# Fitting a nanobody to an alanine-rich helix and its charged neighbours

How does a binder grip a surface with so few side chains to hold? This site on 4a-hydroxytetrahydrobiopterin dehydratase from Paracoccus includes a helix rich in alanine, which offers mostly methyl groups and backbone carbonyls. Beside it lie charged residues, which give up their water only at a cost. Every structure and binding outcome here is a computational estimate, and none has been measured.

The target sequence: MNRLTAQKASAGVAQLDGWKVKDDTIMRRIKTRDFAEALRIANLAGEVAEQRNHHPEIRLGWGFCRITFTTHDAGGLTQADLDAAAALDAALAGG

The starting binder, a 118-residue nanobody: QVQLQESGGGLVQAGGSLRLSCAASGTLVSDLTVGWYRQAPGKERELVAGITTRGVTVYADSVKSRFTISRDNAKNTVYLQMNSLKPEDTAVYYCAAYDRDDVSYNYWGQGTQVTVSS

The predicted pose of the binder on its target:
């Protein structure tokens, strides 16, 4: 799994809704109506992570869920991070 | 009022093909991230394919290379082309969506039955 250049990472993230590059990660902060919704989104992210064997860092509270992907073994972003972000976005359709 | 309506299901022999449609009304499909889900009797609902507002597609491993999701903005419709169908693809297929501006609310269609005979 090859680390993406900054240019390739930025181009890939531009194709995703609501994700941005921050240092060597990509992150999306999802605004939610309450804590229960934030927890539901975190659980969806967990399910995606297990299916793809590629796990994010998740931070949530009342009104938000923030999901961050990076590839630690590569020391930065890889295509696996972009693919996992897209998979999570698709999973949100079914809530 | 946003509504999603599936069509295109039916009975097909193994190895055959079907094309499912998810027609949206009350909003533009270009504003939606859309997923196709399926649920077989006694099983949990699973995501089989999704397409983001920017056209990025995602597939479950079980359908990869056999299914193709696409969007036609002029017809306000998302499609699921299902090729090389197997009996294990038998399920009720649902489209579901959320608007990029309101991830808190999901829209669901009523479902369309796909039955693959051996």
């Amino acid at each position: 799994m090859n680390r993406l250049t900054a240019q390739k990472a930025s181009a890939g993230v531009a194709q995703l809704d609501g994700w941005k590059v921050k240092d060597d990660t990509i992150m999306r902060r999802i605004k939610t109506r309450d804590f229960a919704e934030a927890l539901r989104i975190a659980n969806l992210a967990g399910e995606v992570a297990e299916q793809r064997n590629h796990h994010p860092e998740i931070r949530l509270g009342w009104g938000f869920c923030r999901i961050t992907f990076t590839t630690h073994d590569a020391g930065g972003l890889t295509q696996a991070d972009l693919d996992a972000a897209a998979a999570l976005d698709a999973a949100l359709a079914g809530g | 009022q946003v509504q999603l309506q599936e069509s295109g299901g039916g009975l097909v022999q193994a190895g055959g093909s079907l094309r499912l449609s998810c027609a949206a009304s009350g909003t533009l499909v270009s504003d939606l991230t859309v997923g196709w889900y399926r649920q077989a009797p006694g099983k949990e609902r699973e995501l089989v394919a999704g397409i983001t507002t920017r056209g990025v597609t995602v597939y479950a491993d079980s359908v990869k290379s056999r299914f193709t999701i696409s969007r036609d903005n002029a017809k306000n419709t998302v499609y699921l082309q299902m090729n090389s169908l197997k009996p294990e693809d038998t399920a009720v297929y649902y489209c579901a969506a959320y608007d990029r501006d309101d991830v808190s609310y999901n829209y669901w269609g009523q479902g369309t039955q796909v039955t693959v005979s051996s």

Numbering runs sequentially along each chain, without an antibody scheme.

At the start, the binder's framework residues Y37, L47 and W108 rest on the target's C-terminal helix, between A90 and G94. CDR2 reaches target Q15 and D17, while CDR3 spans the helix, a strand carrying R28 and I30, and the charged pair R33 and E37. Each round mutates the best design so far, the incumbent.

## Footholds on the helix, strand and loop

Round 1 combines D31I, V58A and N106K, and predicted binding is sharply reduced. In the incumbent, V58 lies against target A86, A87 and A90, N106 hydrogen-bonds to the backbone of L92 and A93, and D31 has no stable partner. The variant cannot be placed reliably, so its contacts cannot tell us which mutation matters.

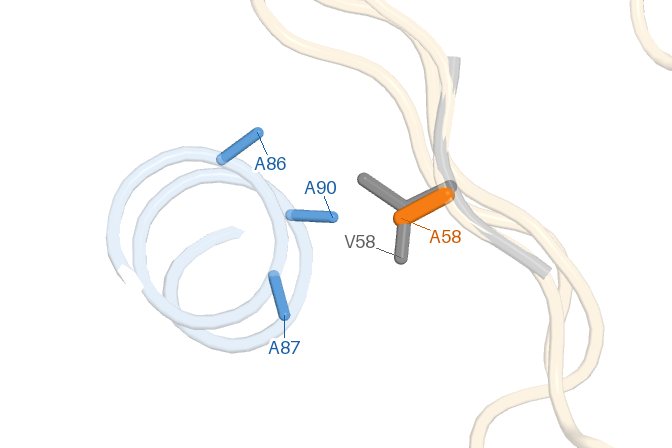
V58A near target A86, A87 and A90, with the variant laid onto the earlier pose; in close-ups the old side chain is gray, the new one orange and the target's residues blue. Throughout, dashed lines are the polar contacts of just the one model drawn; the text goes by what most predictions agree on, which may be fewer bonds.

Round 2 tries T52N with V103N, which underperforms badly in silico. T52 only grazes target Q15 and D89, while V103 sits against I30. An amide may be a poor partner for that isoleucine, though with two mutations and no dependable pose this is only an inference.

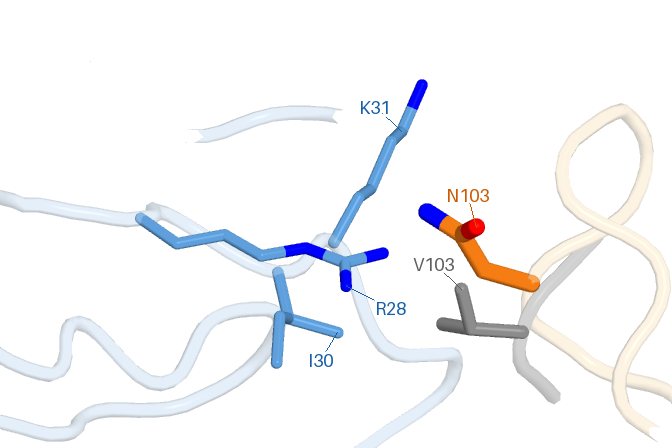
V103N beside target R28, I30 and K31.

With R54T and A97F, round 3 is far less likely to bind, by the model. Threonine cannot keep R54's salt bridge to target D17, and phenylalanine adds bulk where A97 makes a backbone hydrogen bond with A93. No convincing complex emerges to separate the two effects.

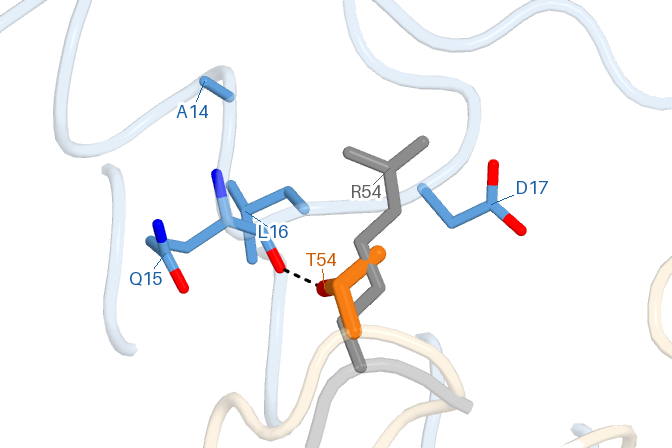
R54T beside target A14, Q15, L16 and D17.

## CDR2 and CDR3 around D17

Round 4 introduces R54G and V56A, and predicted binding is greatly improved. The salt bridge disappears, along with the arginine's hydrogen bond to the backbone of target A14. In exchange, A56 keeps its contact with Q15 and gains a backbone-to-backbone hydrogen bond to it. Binder T33 now bonds to D17, and T52 bonds to the Q15 backbone while resting on D17.

Smaller side chains apparently let CDR2 settle closer, which also suggests that the lost salt bridge alone does not explain round 3. Both mutations enter the incumbent and share the credit.

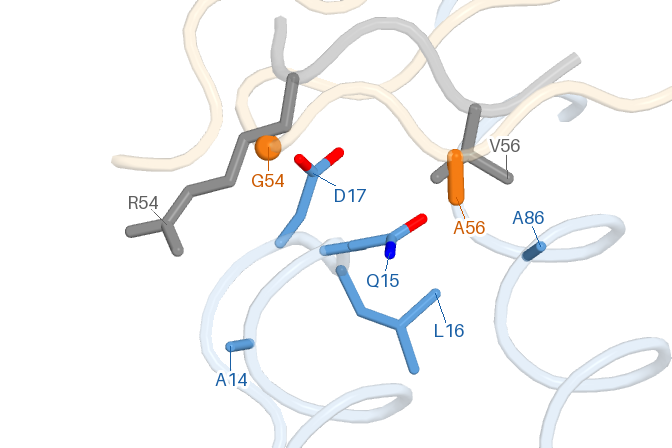
R54G and V56A with target A14, Q15, L16, D17 and A86.

V34L and Y98G follow in round 5, and predicted binding falls steeply. V34 scarcely reaches the target, but Y98 lies on target L92 and A93 and hydrogen-bonds to D17, R28 and the D89 backbone. Losing that ring is the likelier cause, although the variant has no reliable pose to check.

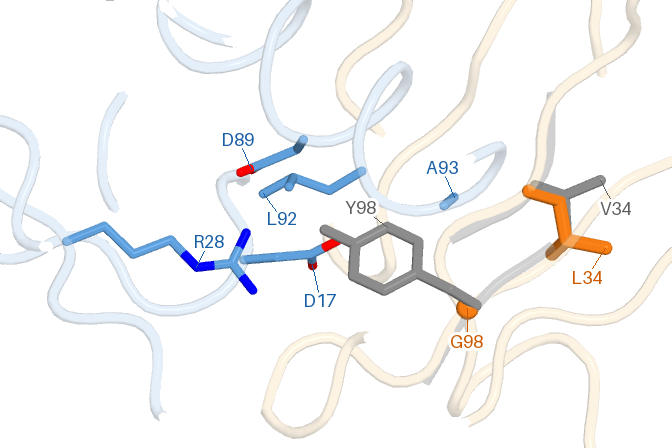
Y98G and V34L with target D17, R28, D89, L92 and A93.

Round 6 makes G54Y and G55T, and falls far short of the incumbent in silico. Both glycines merely brush the target around Q15, and the model finds no clear placement once they are replaced. Glycine may matter here for the close approach or backbone angles it allows.

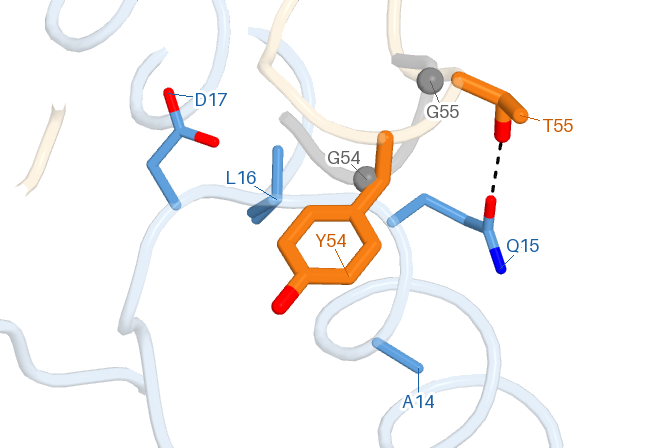
G54Y and G55T beside target A14, Q15, L16 and D17.

In round 7, G54V and Y98F leave the nanobody much less likely to bind, by the model, with no settled pose. Phenylalanine keeps the ring that covers target L92 and A93 but lacks the hydrogen-bonding hydroxyl. Valine puts a branched side chain back at position 54, so this is no clean test of that hydroxyl.

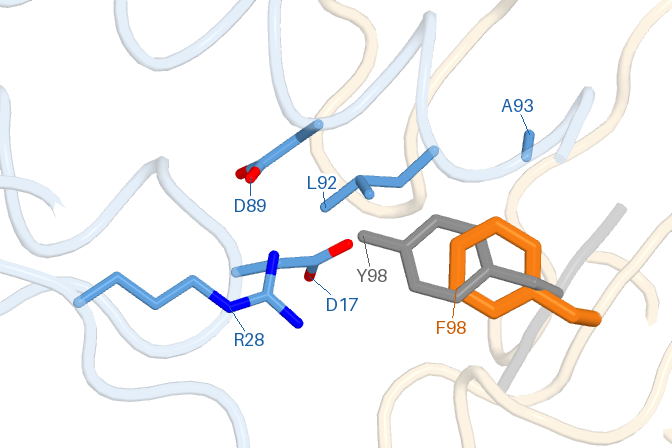
Y98F with target D17, R28, D89, L92 and A93.

Round 8 pairs G50D with A97G, and predicted binding is heavily reduced. The original residues only skim target A90 and A93, respectively. Aspartate may be unwelcome against a nonpolar helix face, and glycine may loosen the base of CDR3, but no trustworthy complex is available to confirm either idea.

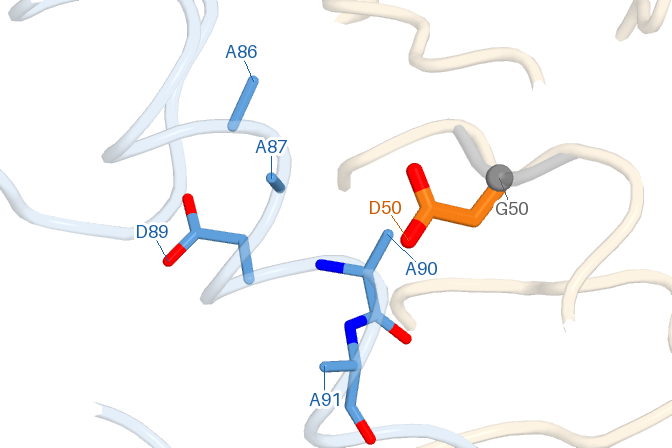
G50D with target A86, A87, D89, A90 and A91, the variant laid onto the earlier pose.

## CDR3 along the strand

Round 9 brings L28S and R100P, and outperforms the incumbent in silico. Binder position 28 makes no lasting contact before or after. P100 does what the arginine did, resting on target D17 and hydrogen-bonding through its backbone to target R28. The contacts therefore leave the gain unexplained, though proline may stiffen the loop in a useful shape. Both mutations are carried forward.

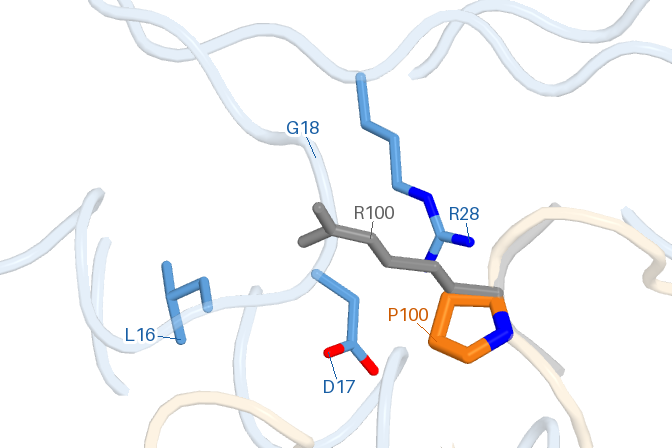
R100P with target L16, D17, G18 and R28.

P100T and S104P, in round 10, cause a large drop in predicted binding. T100 still touches target D17 but loses the backbone bond to R28. S104 had hydrogen-bonded to R33 and E37, whereas proline, with neither a hydroxyl nor a backbone NH, simply leans on E37. Binder V103 also leaves I41, suggesting that this stretch of CDR3 shifts.

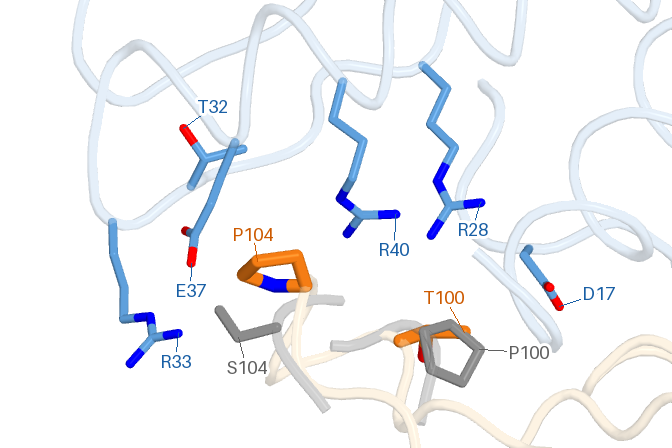
S104P and P100T with target D17, R28, T32, R33, E37 and R40.

Round 11 installs G50D, Y98R and V103E, and the model rates binding far less likely. The nanobody adopts a different pose, in which none of the three holds a stable contact. Y98 had covered target L92 and A93, and V103 had met I30 and I41 while its backbone bonded to R40. Charges plausibly suit these nonpolar patches poorly.

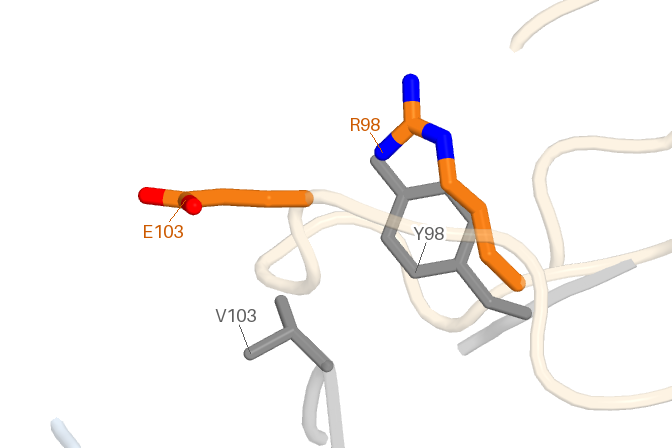
V103E and Y98R, with the old binder laid onto the new pose and no target residue close enough to draw.

Round 12 tests V103I, S104K and N106S, which together underperform by a wide margin in silico. I103 keeps target I30 but loses I41 and R40. K104 gives up the serine's bonds to R33 and E37, and S106 holds the A93 backbone but not L92.

New contacts appear elsewhere, including binder Y59 with target R52, but the backbone bonds from A56 to Q15 and from P100 to R28 vanish. Even a mild-looking set of CDR3 changes seems able to disturb distant contacts.

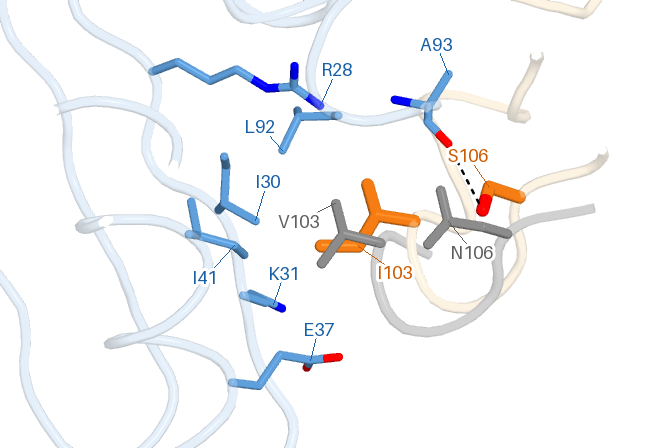
V103I and N106S with target R28, I30, K31, E37, I41, L92 and A93.

## The helix face and its flanks

Round 13 returns to D31I and V58A, and predicted binding is improved. Position 31 still has no steady partner. A58 keeps target A86 and A87 but releases A90, while binder L47 picks up contact with A91. The smaller side chain may let the framework sit differently on the helix, though D31I could contribute indirectly. This pair, tried in round 1 alongside N106K on the starting design, now joins the incumbent.

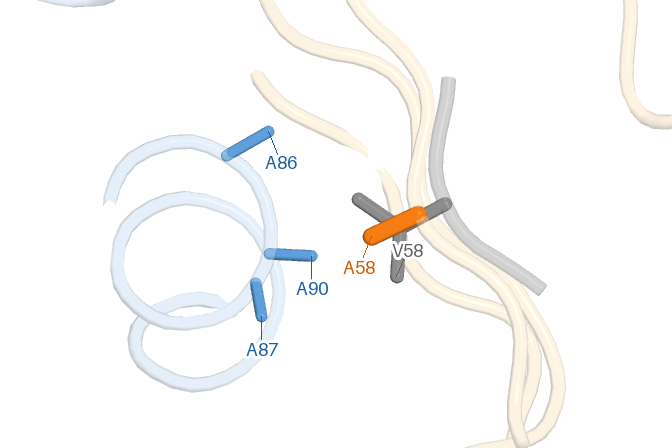
V58A with target A86, A87 and A90.

With T52P, Y59A and Y105H, round 14 is much less likely to bind, by the model. T52 had bonded to the target's Q15 backbone and rested on D17 and D89. Proline touches L16, A86 and D89 but cannot donate that bond. The two tyrosines had only marginal contacts, with target R52 and R33. New backbone bonds from binder G55 to Q15 and V103 to R40 evidently do not compensate.

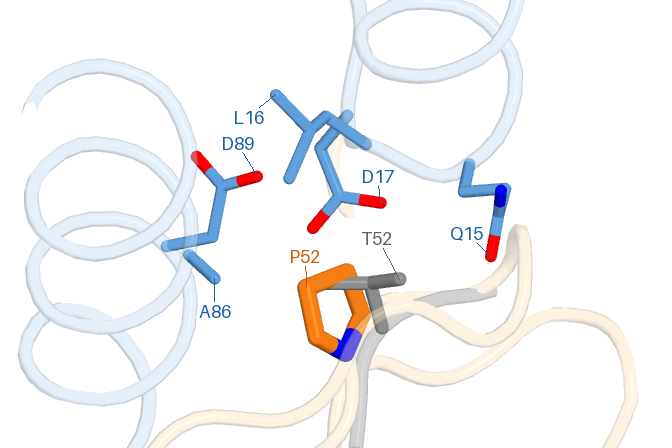
T52P with target Q15, L16, D17, A86 and D89.

Round 15 adds V29I, D99N and N106K, and outperforms the incumbent in silico, so all three stay. Positions 29 and 99 make no sustained contact either way. K106 keeps the bond to the target's L92 backbone but drops A93, which binder Y37 now touches. Meanwhile Y98 loses its bond to R28, and V103 leaves I41.

These contacts do not readily explain the gain. Lysine may suit the exposed carbonyls at the end of a helix, but it did not rescue round 1. All three mutations from that round are now in the incumbent, so their effect seems to depend on the surrounding sequence.

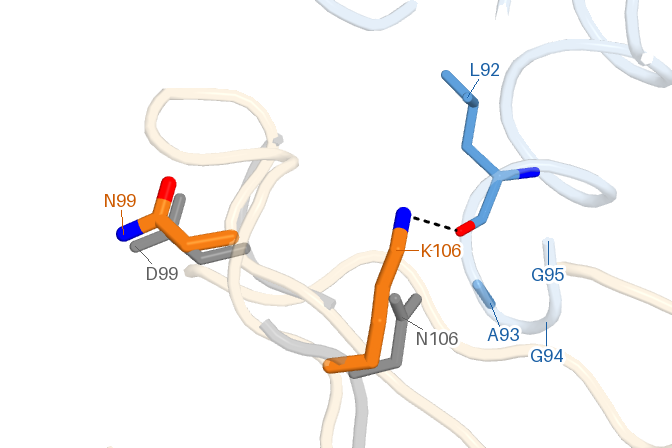
N106K and D99N with target L92, A93, G94 and G95.

G50Y and T52N make up round 16, and predicted binding is strongly reduced. Y50 lies on target A90 and A93, and N52 bonds to the backbone of both Q15 and L16. However, the pose shifts, and binder Y37 trades its hold on A91 and G94 for a bond to the A93 backbone. The new ring may wedge the framework out of place.

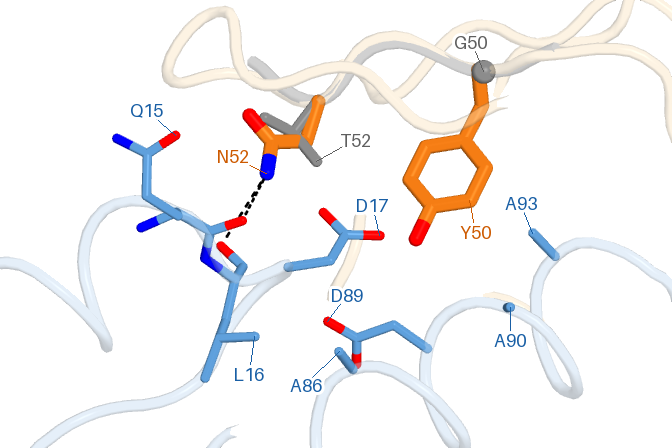
T52N and G50Y with target Q15, L16, D17, A86, D89, A90 and A93, the old binder laid onto the new pose.

Round 17 applies A56V, A96V and A97W, and fares far worse in silico, yielding no credible pose. A56 had rested on target Q15 and A96 on A93, which A97 only grazed. Each replacement is larger, so crowding is a reasonable guess, though no single mutation can be blamed.

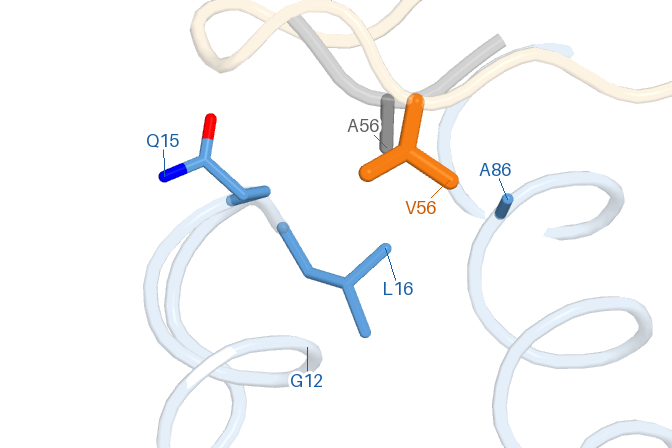
A56V with target G12, Q15, L16 and A86.

## What this target wants

The best design is the incumbent from round 15, which is predicted to bind far better than the start and has a confidently modelled interface. It carries L28S, V29I, D31I, R54G, V56A, V58A, D99N, R100P and N106K.

Its sequence: QVQLQESGGGLVQAGGSLRLSCAASGTSISILTVGWYRQAPGKERELVAGITTGGATAYADSVKSRFTISRDNAKNTVYLQMNSLKPEDTAVYYCAAYNPDDVSYKYWGQGTQVTVSS

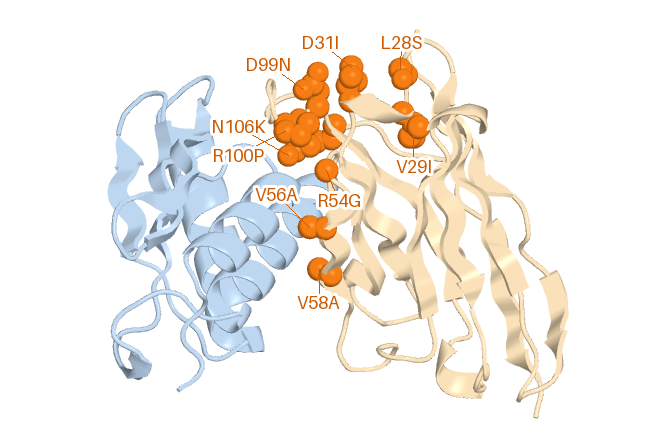
The whole final complex, with the target pale blue, the binder pale orange and side chains that differ from the start as orange spheres.

Because mutations arrive in groups, preferences at single positions are inferences. On the target's helix, the predictions favor a close fit. Binder Y37, L47, Y98 and W108 supply the large surfaces, while G50, A58, A96 and A97 stay small. Y37, Y98 and K106 also hydrogen-bond to the helix backbone.

Around target Q15 and D17, they favor a compact CDR2, with G54, G55 and A56, and short hydroxyl side chains at T33, T52 and T53. In CDR3, they favor P100 by target D17 and R28, a modest hydrophobe at V103 against I30, and a small polar S104 at R33 and E37.

The changes to avoid, by the model, are added bulk at binder positions 50, 54 to 56, 96 and 97, charges facing the nonpolar patches, and replacement of T52, Y98, V103 or S104. Overall, the predictions favor letting the nanobody lie close to the target, even at the price of a salt bridge.